Q: What are the target and the starting design, and how do they sit together?

A: The target is a YlbF family regulator from Lachnospiraceae, possibly a single domain of it, and the binder is a 65-residue minibinder.

Target: MKIDDSIFAVKLYEMEEQYGKLQCRIRACEQGGREKIRSALKRAEDEYKEDTMLLEEKVRSCRSPAVKSLTKAQLDYRKKTAALMDRELSRDVHSEASSPGEDRQEAELLYAEFAMDFATLSVQQALIAALSALDRRKSAETEKSP

Starting binder: NYREPTIKERKEILIKSKKADIKEAKEEIAEIRNSGDPNSKGNLELIELYQDFIARMEDSIKHLQ

Predicted structure:
Amino acid sequence: MKIDDSIFAVKLYEMEEQYGKLQCRIRACEQGGREKIRSALKRAEDEYKEDTMLLEEKVRSCRSPAVKSLTKAQLDYRKKTAALMDRELSRDVHSEASSPGEDRQEAELLYAEFAMDFATLSVQQALIAALSALDRRKSAETEKSP
Amino acid sequence: NYREPTIKERKEILIKSKKADIKEAKEEIAEIRNSGDPNSKGNLELIELYQDFIARMEDSIKHLQ
Repeated sequence: MKIDDSIFAVKLYEMEEQYGKLQCRIRACEQGGREKIRSALKRAEDEYKEDTMLLEEKVRSCRSPAVKSLTKAQLDYRKKTAALMDRELSRDVHSEASSPGEDRQEAELLYAEFAMDFATLSVQQALIAALSALDRRKSAETEKSP
Repeated sequence: NYREPTIKERKEILIKSKKADIKEAKEEIAEIRNSGDPNSKGNLELIELYQDFIARMEDSIKHLQ
């Protein structure tokens, strides 16, 4: 694939790395024992916390007030949903044919699936944002071409 | 304070990250091959998945350089 001269090339390769890690770590943990899962989970949590801190700093230094505001809202959303998930899943009781432990297990699996659905939507939003930026850039190039 | 990295610096950081990922994937493959059942269907599929990942990371490093 020839995206090395793309203005989005580094971002696309970053996303490729994250998706590959996702696939490998999930499949390995589906076959692994609890120790492997706990180790992988801690590593994923540490990586997420570090990357979130870096993104927060990038947002703080962003020159565009509109982009800064939109990105901060998305970061606030993620913080709120993480806190909500922990509180709500620990108390979830919803099936007439199951125990509270079974209800929580089901809720955690459902949440993981929805988290992947939102990741898919985020990829689609990134595509829309990238195409919108490219369209504006092409419009400006047409106006300045001889 | 945080300074926004240049494009060159971003590429270098990403290459280093992908090289670390390759090293980890090779270690995971070695662990599987040294396990009690390295040739099970699940383990063979997992090795293949890690090998595919390594190949993709190596290719992207080539394009980033």

Every structure and outcome here is a computational prediction, judged at the interface, and none is measured.

The binder lays two helices against a largely helical site. Its first helix runs past the target's Val10, Tyr13 and Glu17 to form salt bridges with Arg43 and Lys36. Its second returns past the target's Gln31, Arg27 and Cys24 to finish beside Tyr13. The binder's opening loop reaches the target's Glu57 and Lys58.

Q: The first step replaces the binder's Ser17. Characterise the predicted binding outcome of Ser17Arg.

A: Essentially unchanged binding. The serine hydrogen-bonds to the target's Glu17, and arginine makes this a salt bridge. Meanwhile, the binder's Glu4, Lys18 and Asp21 lose some packing, which may offset any gain. The starting design remains the incumbent, the best so far, on which the next replacement is made.

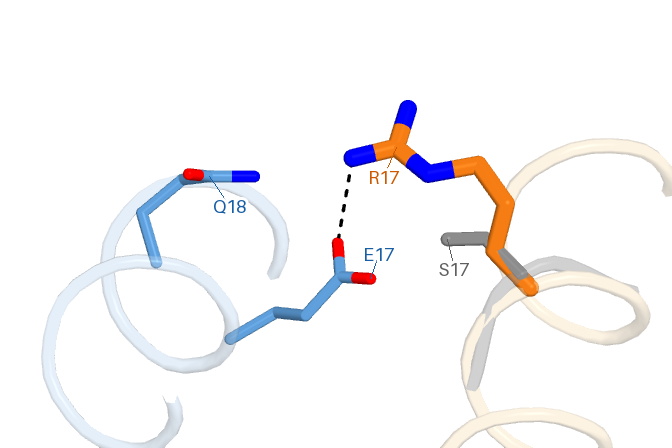
Ser17Arg beside the target's Glu17 and Gln18, with the old side chain gray, the new one orange and target residues blue. Each close-up shows one of several predicted models, with close polar atoms joined by dashes; the text goes by what most predictions agree on, which may be fewer bonds.

Q: Is predicted binding impaired by Arg56Lys?

A: No, it's preserved. In the second helix, arginine and lysine alike only graze the target's Glu16. The positive charge stays and the contact hardly changes. The incumbent keeps Arg56.

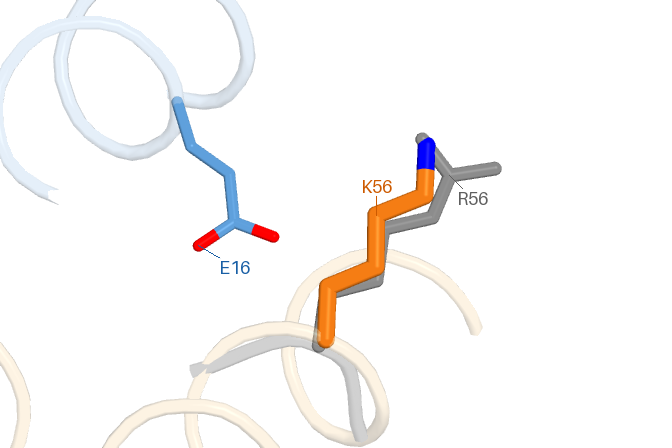
Arg56Lys near the target's Glu16.

Q: State how Arg10Tyr alters the modelled interaction between binder and target.

A: The interaction is enhanced. Arg10, in the first helix, rests against the target's Val10 but brings its positive charge close to the target's Lys11. Tyrosine keeps the Val10 contact and also reaches the target's Ile7. Removing the repulsion and laying a ring on this nonpolar patch probably both help, although the binder's Glu4 loses its packing against the target's Lys58. This design becomes the incumbent.

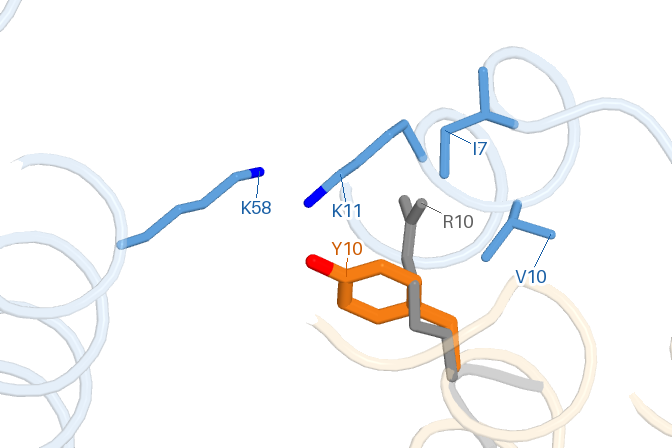
Arg10Tyr with the target's Ile7, Val10, Lys11 and Lys58.

Q: How does Lys11Ser alter the way the binder is predicted to recognise the target?

A: Recognition is about the same. In the incumbent, the binder's Lys11 forms a salt bridge with the target's Asp5 and leans on Val10. Serine loses the bridge and only brushes Val10, so these contacts seem dispensable. Lys11 stays.

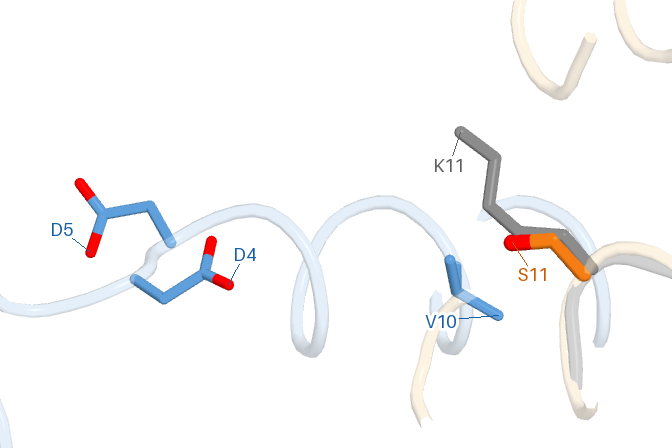
Lys11Ser with the target's Asp4, Asp5 and Val10.

Q: Could you estimate whether Tyr50Glu strengthens, weakens or preserves binding?

A: Weakens it greatly, by this estimate. Tyr50, in the second helix, lies against the target's Cys24. Glutamate still touches that residue, but puts a charge where a broad ring was, probably a poor match for a nonpolar surface. The binder's Asn43 also loses its hydrogen bond to the target's Gln31. A new salt bridge from the binder's Glu24 to the target's Arg25 does not compensate, and Tyr50 is retained.

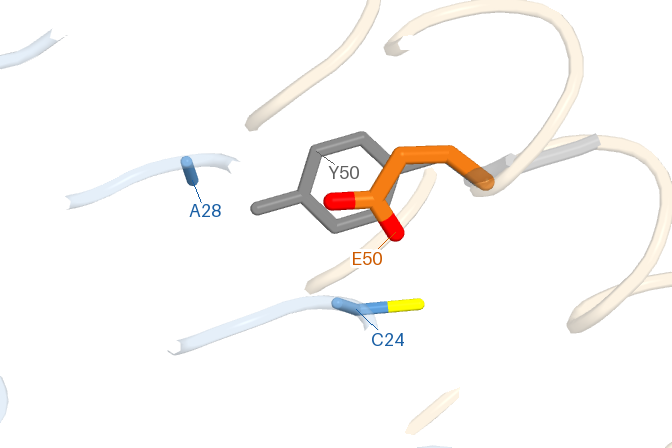
Tyr50Glu beside the target's Cys24 and Ala28.

Q: Characterise the predicted binding outcome of Leu14Tyr.

A: Severely impaired binding. Leu14, in the first helix, nestles against the target's Tyr13 and Glu14. Tyrosine keeps those contacts and adds a hydrogen bond to the Tyr13 backbone. However, the binder's Lys18 loses its packing against Tyr13 and its salt bridge to Glu16, and the binder's Glu4 loses its bridge to Lys58. The larger ring may disturb how the helix sits, despite gains at the binder's Asp21 and Glu24. Leu14 stays.

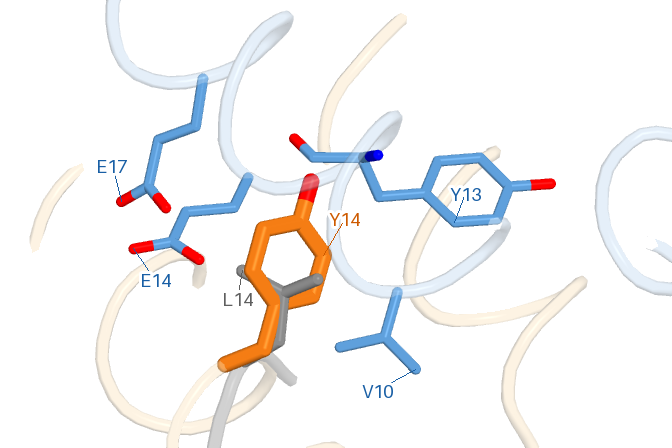
Leu14Tyr among the target's Val10, Tyr13, Glu14 and Glu17.

Q: Is predicted binding impaired by Glu4Lys?

A: Yes, impaired. Glu4, in the opening loop, forms a salt bridge with the target's Lys58, whereas lysine finds no lasting partner. Reversing the charge presumably turns attraction into repulsion. The bridge from the binder's Glu24 to the target's Arg25 appears again without rescuing the design. The incumbent keeps Glu4.

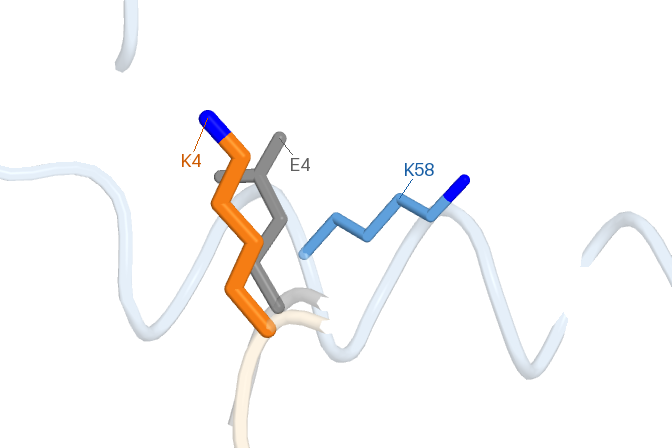
Glu4Lys near the target's Lys58.

Q: State how Gln65Met alters the modelled interaction.

A: It leaves the interaction essentially unaltered. This is the binder's last residue, and neither side chain engages the target consistently, so the added hydrophobicity apparently has nothing to work on. Gln65 remains.

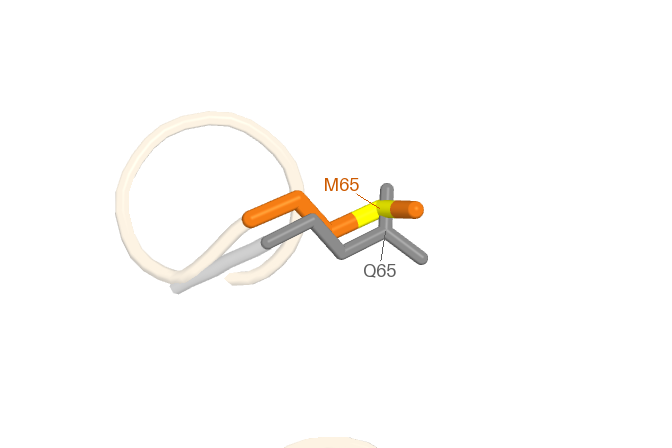
Gln65Met, with no target residue close enough to be drawn.

Q: How does Leu64Tyr alter predicted recognition of the target?

A: Recognition worsens sharply. Leu64, at the end of the second helix, sits against the target's Tyr13. Tyrosine touches Val10 as well, but the binder's Lys11 loses its own contact with Val10. The binder's Glu4 and Lys18 also lose their salt bridges, while its Glu24 gains the one to Arg25. The ring may crowd this end of the interface. Leu64 is kept.

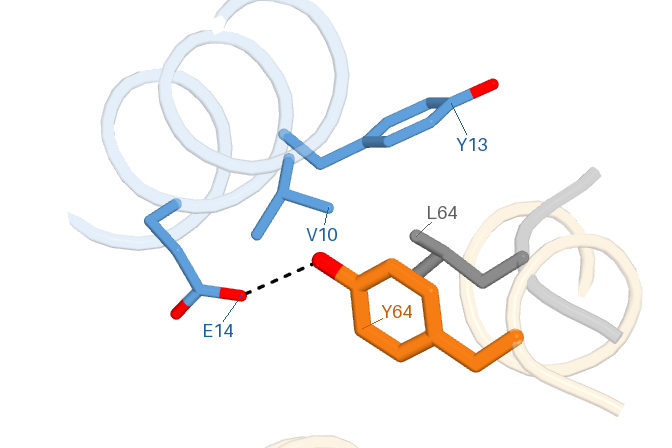
Leu64Tyr with the target's Val10, Tyr13 and Glu14.

Q: What is your best estimate of whether Glu45Asp strengthens, weakens or preserves binding?

A: Preserves it, by this estimate. Glu45, in the second helix, forms a salt bridge with the target's Arg27, which the shorter aspartate hardly reaches. That pair seems to contribute little, as is common for salt bridges exposed to water. The incumbent is unchanged.

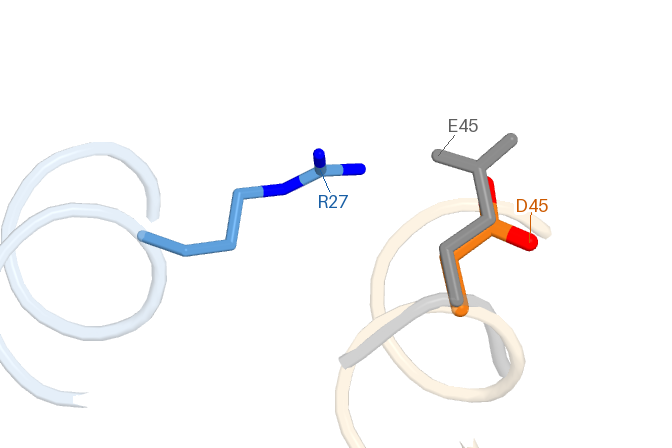
Glu45Asp near the target's Arg27.

Q: Characterise the predicted binding outcome of Lys18Ile.

A: Improved binding. Lys18, in the first helix, lies along the target's Tyr13 and Glu17, hydrogen-bonds to the Tyr13 backbone and forms a salt bridge with Glu16. Isoleucine retains only the Glu17 contact. Further along, the binder's Asp21 and Glu24 gain salt bridges to the target's Lys21 and Arg25.

A compact nonpolar side chain may seat the helix better and avoid the cost of partly burying a charge. The contacts don't settle this, since both new bridges also appeared with Leu14Tyr. This design, carrying Arg10Tyr+Lys18Ile, becomes the incumbent.

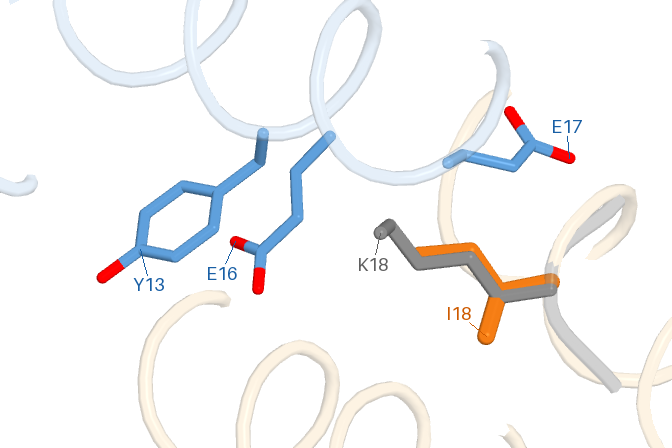
Lys18Ile with the target's Tyr13, Glu16 and Glu17.

Q: Is predicted binding impaired by Arg56Phe?

A: Yes, severely. In the present incumbent, Arg56 hydrogen-bonds to the target's Gln23. Phenylalanine cannot make that bond and only skims Glu16. Lysine was tolerated here in the starting design, so the position may need a flexible, positive side chain near Glu16 more than that particular bond. Arg56 stays.

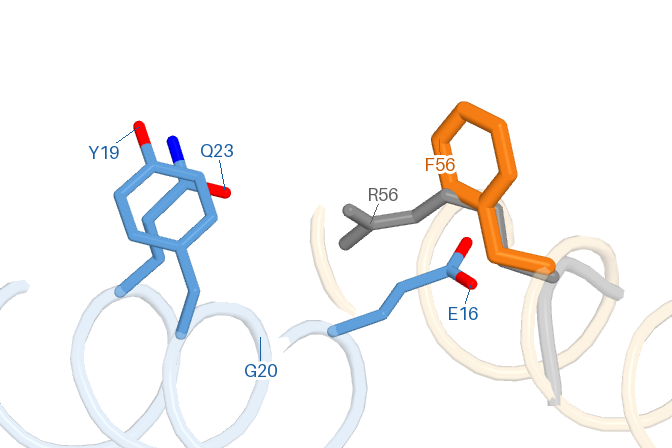
Arg56Phe with the target's Glu16, Tyr19, Gly20 and Gln23.

Q: State how Leu46Trp alters the modelled interaction.

A: The interaction is greatly diminished. Leu46, in the second helix, fits against the target's Arg27 and Ala28. Tryptophan keeps Ala28 but exchanges Arg27 for Gln31. Its large, rigid rings may be hard to accommodate between closely set helices, though the contacts alone don't show that. Leu46 is retained.

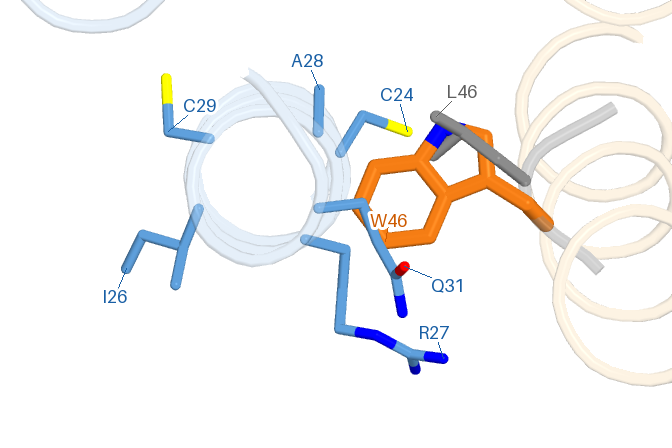
Leu46Trp with the target's Cys24, Arg27, Ala28, Gln31 and their neighbours.

Q: How does Gly42Tyr alter predicted recognition of the target?

A: Recognition is effectively unchanged. Gly42, near the start of the second helix, hydrogen-bonds through its backbone to the target's Gln31. Tyrosine rests against Gln31 and hydrogen-bonds to the backbone of the target's Arg27, Ala28 and Gln31. There seems to be room for a ring, but the new bonds may merely replace bonds to water. The incumbent keeps Gly42.

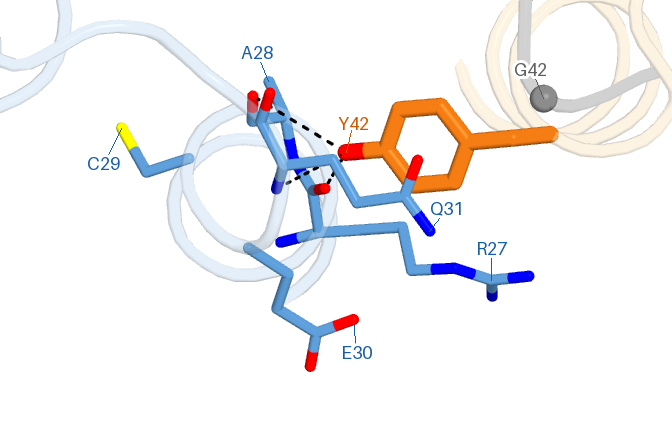
Gly42Tyr beside the target's stretch from Arg27 to Gln31.

Q: Could you estimate whether Leu46Val strengthens, weakens or preserves binding?

A: Preserves it, by this estimate. Valine keeps the target's Ala28 and trades Arg27 for Gln31, just as tryptophan does. That points to bulk, rather than the change of partners, as tryptophan's problem. The binder's Tyr50 and Phe53 gain contacts with the target's Ala28 and Lys21. Against that, the binder's Arg56 loses its bond to Gln23, and its Glu24 nears the like charge of the target's Glu47. Leu46 stays.

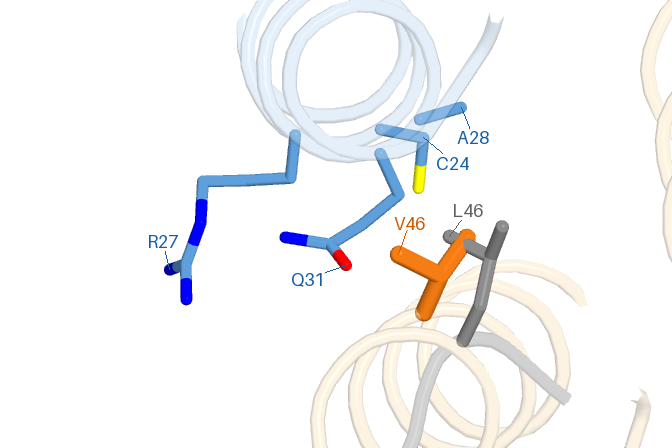
Leu46Val with the target's Cys24, Arg27, Ala28 and Gln31.

Q: Characterise the predicted binding outcome of Asn43Asp.

A: Much the same binding. Asparagine and aspartate are similar in shape, and either hydrogen-bonds from the second helix to the target's Gln31. A distant contact between the binder's Ile7 and the target's Ser6 disappears at no evident cost. Asn43 remains.

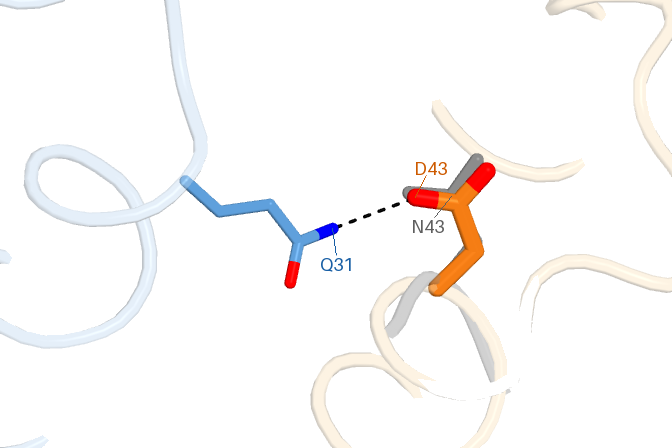
Asn43Asp beside the target's Gln31.

Q: Is predicted binding impaired by Leu14Ala?

A: Yes, heavily. Alanine gives up leucine's fit against the target's Tyr13 and Glu14, and only just reaches Val10 and Glu14. The binder's Glu4 loses its salt bridge, and its Lys11 and Leu49 lose contacts with the target's Val10 and Gln23. Alanine probably leaves a gap. Since tyrosine also fares badly, the position appears to need something of leucine's size and shape, and Leu14 is kept.

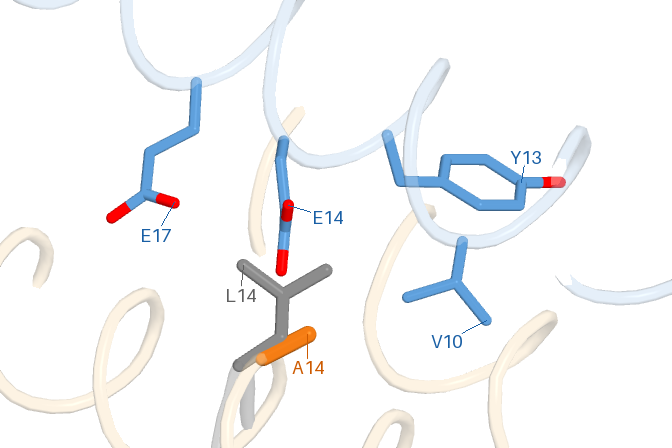
Leu14Ala among the target's Val10, Tyr13, Glu14 and Glu17.

Q: State how Glu28Gln alters the modelled interaction.

A: It leaves the interaction about where it was. Glu28, in the first helix, exchanges its salt bridge with the target's Lys36 for glutamine's hydrogen bond, so a neutral polar partner seems sufficient. The binder's Ile7 loses touch with Ser6, and its Glu24 loses the bridge to Arg25, without clear consequence. The incumbent stands.

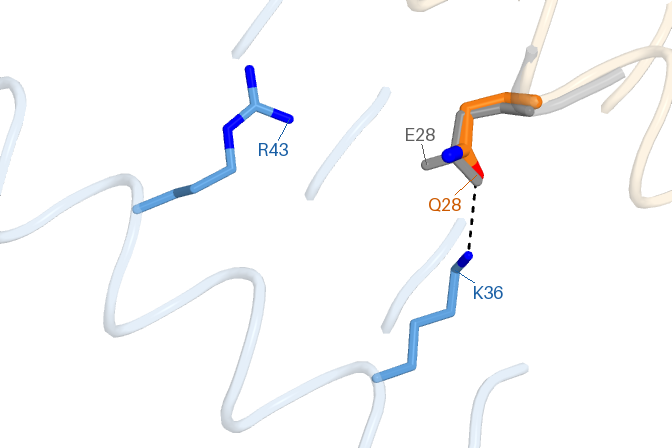
Glu28Gln with the target's Lys36 and Arg43.

Q: Which design is best overall?

A: The one carrying Arg10Tyr+Lys18Ile. It is predicted to bind far better than the start, and its interface is modelled with confidence, though whether it really binds is unknown.

Final binder: NYREPTIKEYKEILIKSIKADIKEAKEEIAEIRNSGDPNSKGNLELIELYQDFIARMEDSIKHLQ

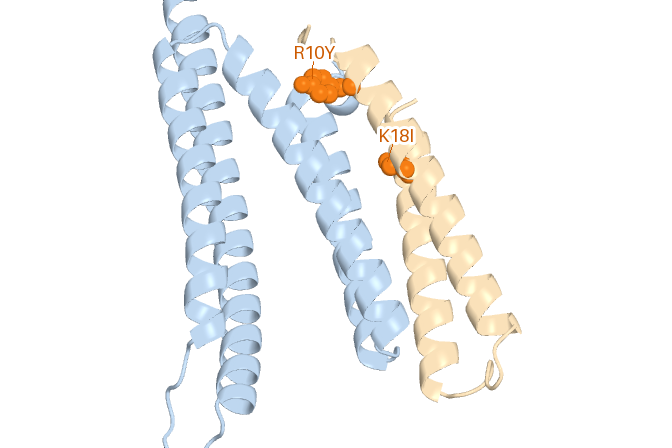
The whole final complex, with the target pale blue, the binder pale orange and the side chains that differ from the start as orange spheres.

Q: What does this target want from a binder?

A: The predictions favor nonpolar side chains of well-matched size. On the binder, that means leucine at 14 and 64 around the target's Tyr13, leucine or valine at 46 against Ala28, and tyrosine at 50 over Cys24. They also prefer tyrosine at 10, by the target's Ile7, and isoleucine at 18, by Glu17, to the original positive residues. The binder's Leu49, Phe53 and Met57 line the interface too, but are untested.

Among charged positions, the predictions favor glutamate at binder position 4, facing the target's Lys58, and arginine at 56, where lysine is tolerated in the starting design. Binder positions 11, 17, 28, 42, 43, 45 and 65 accept the replacements tried without clear gain or loss.

The things to avoid, by these predictions, are large rings at binder positions 14, 46, 56 and 64, alanine at 14, a negative charge at 50 and a positive one at 4. An extra hydrogen bond or salt bridge is not enough by itself to signal a better design on this surface.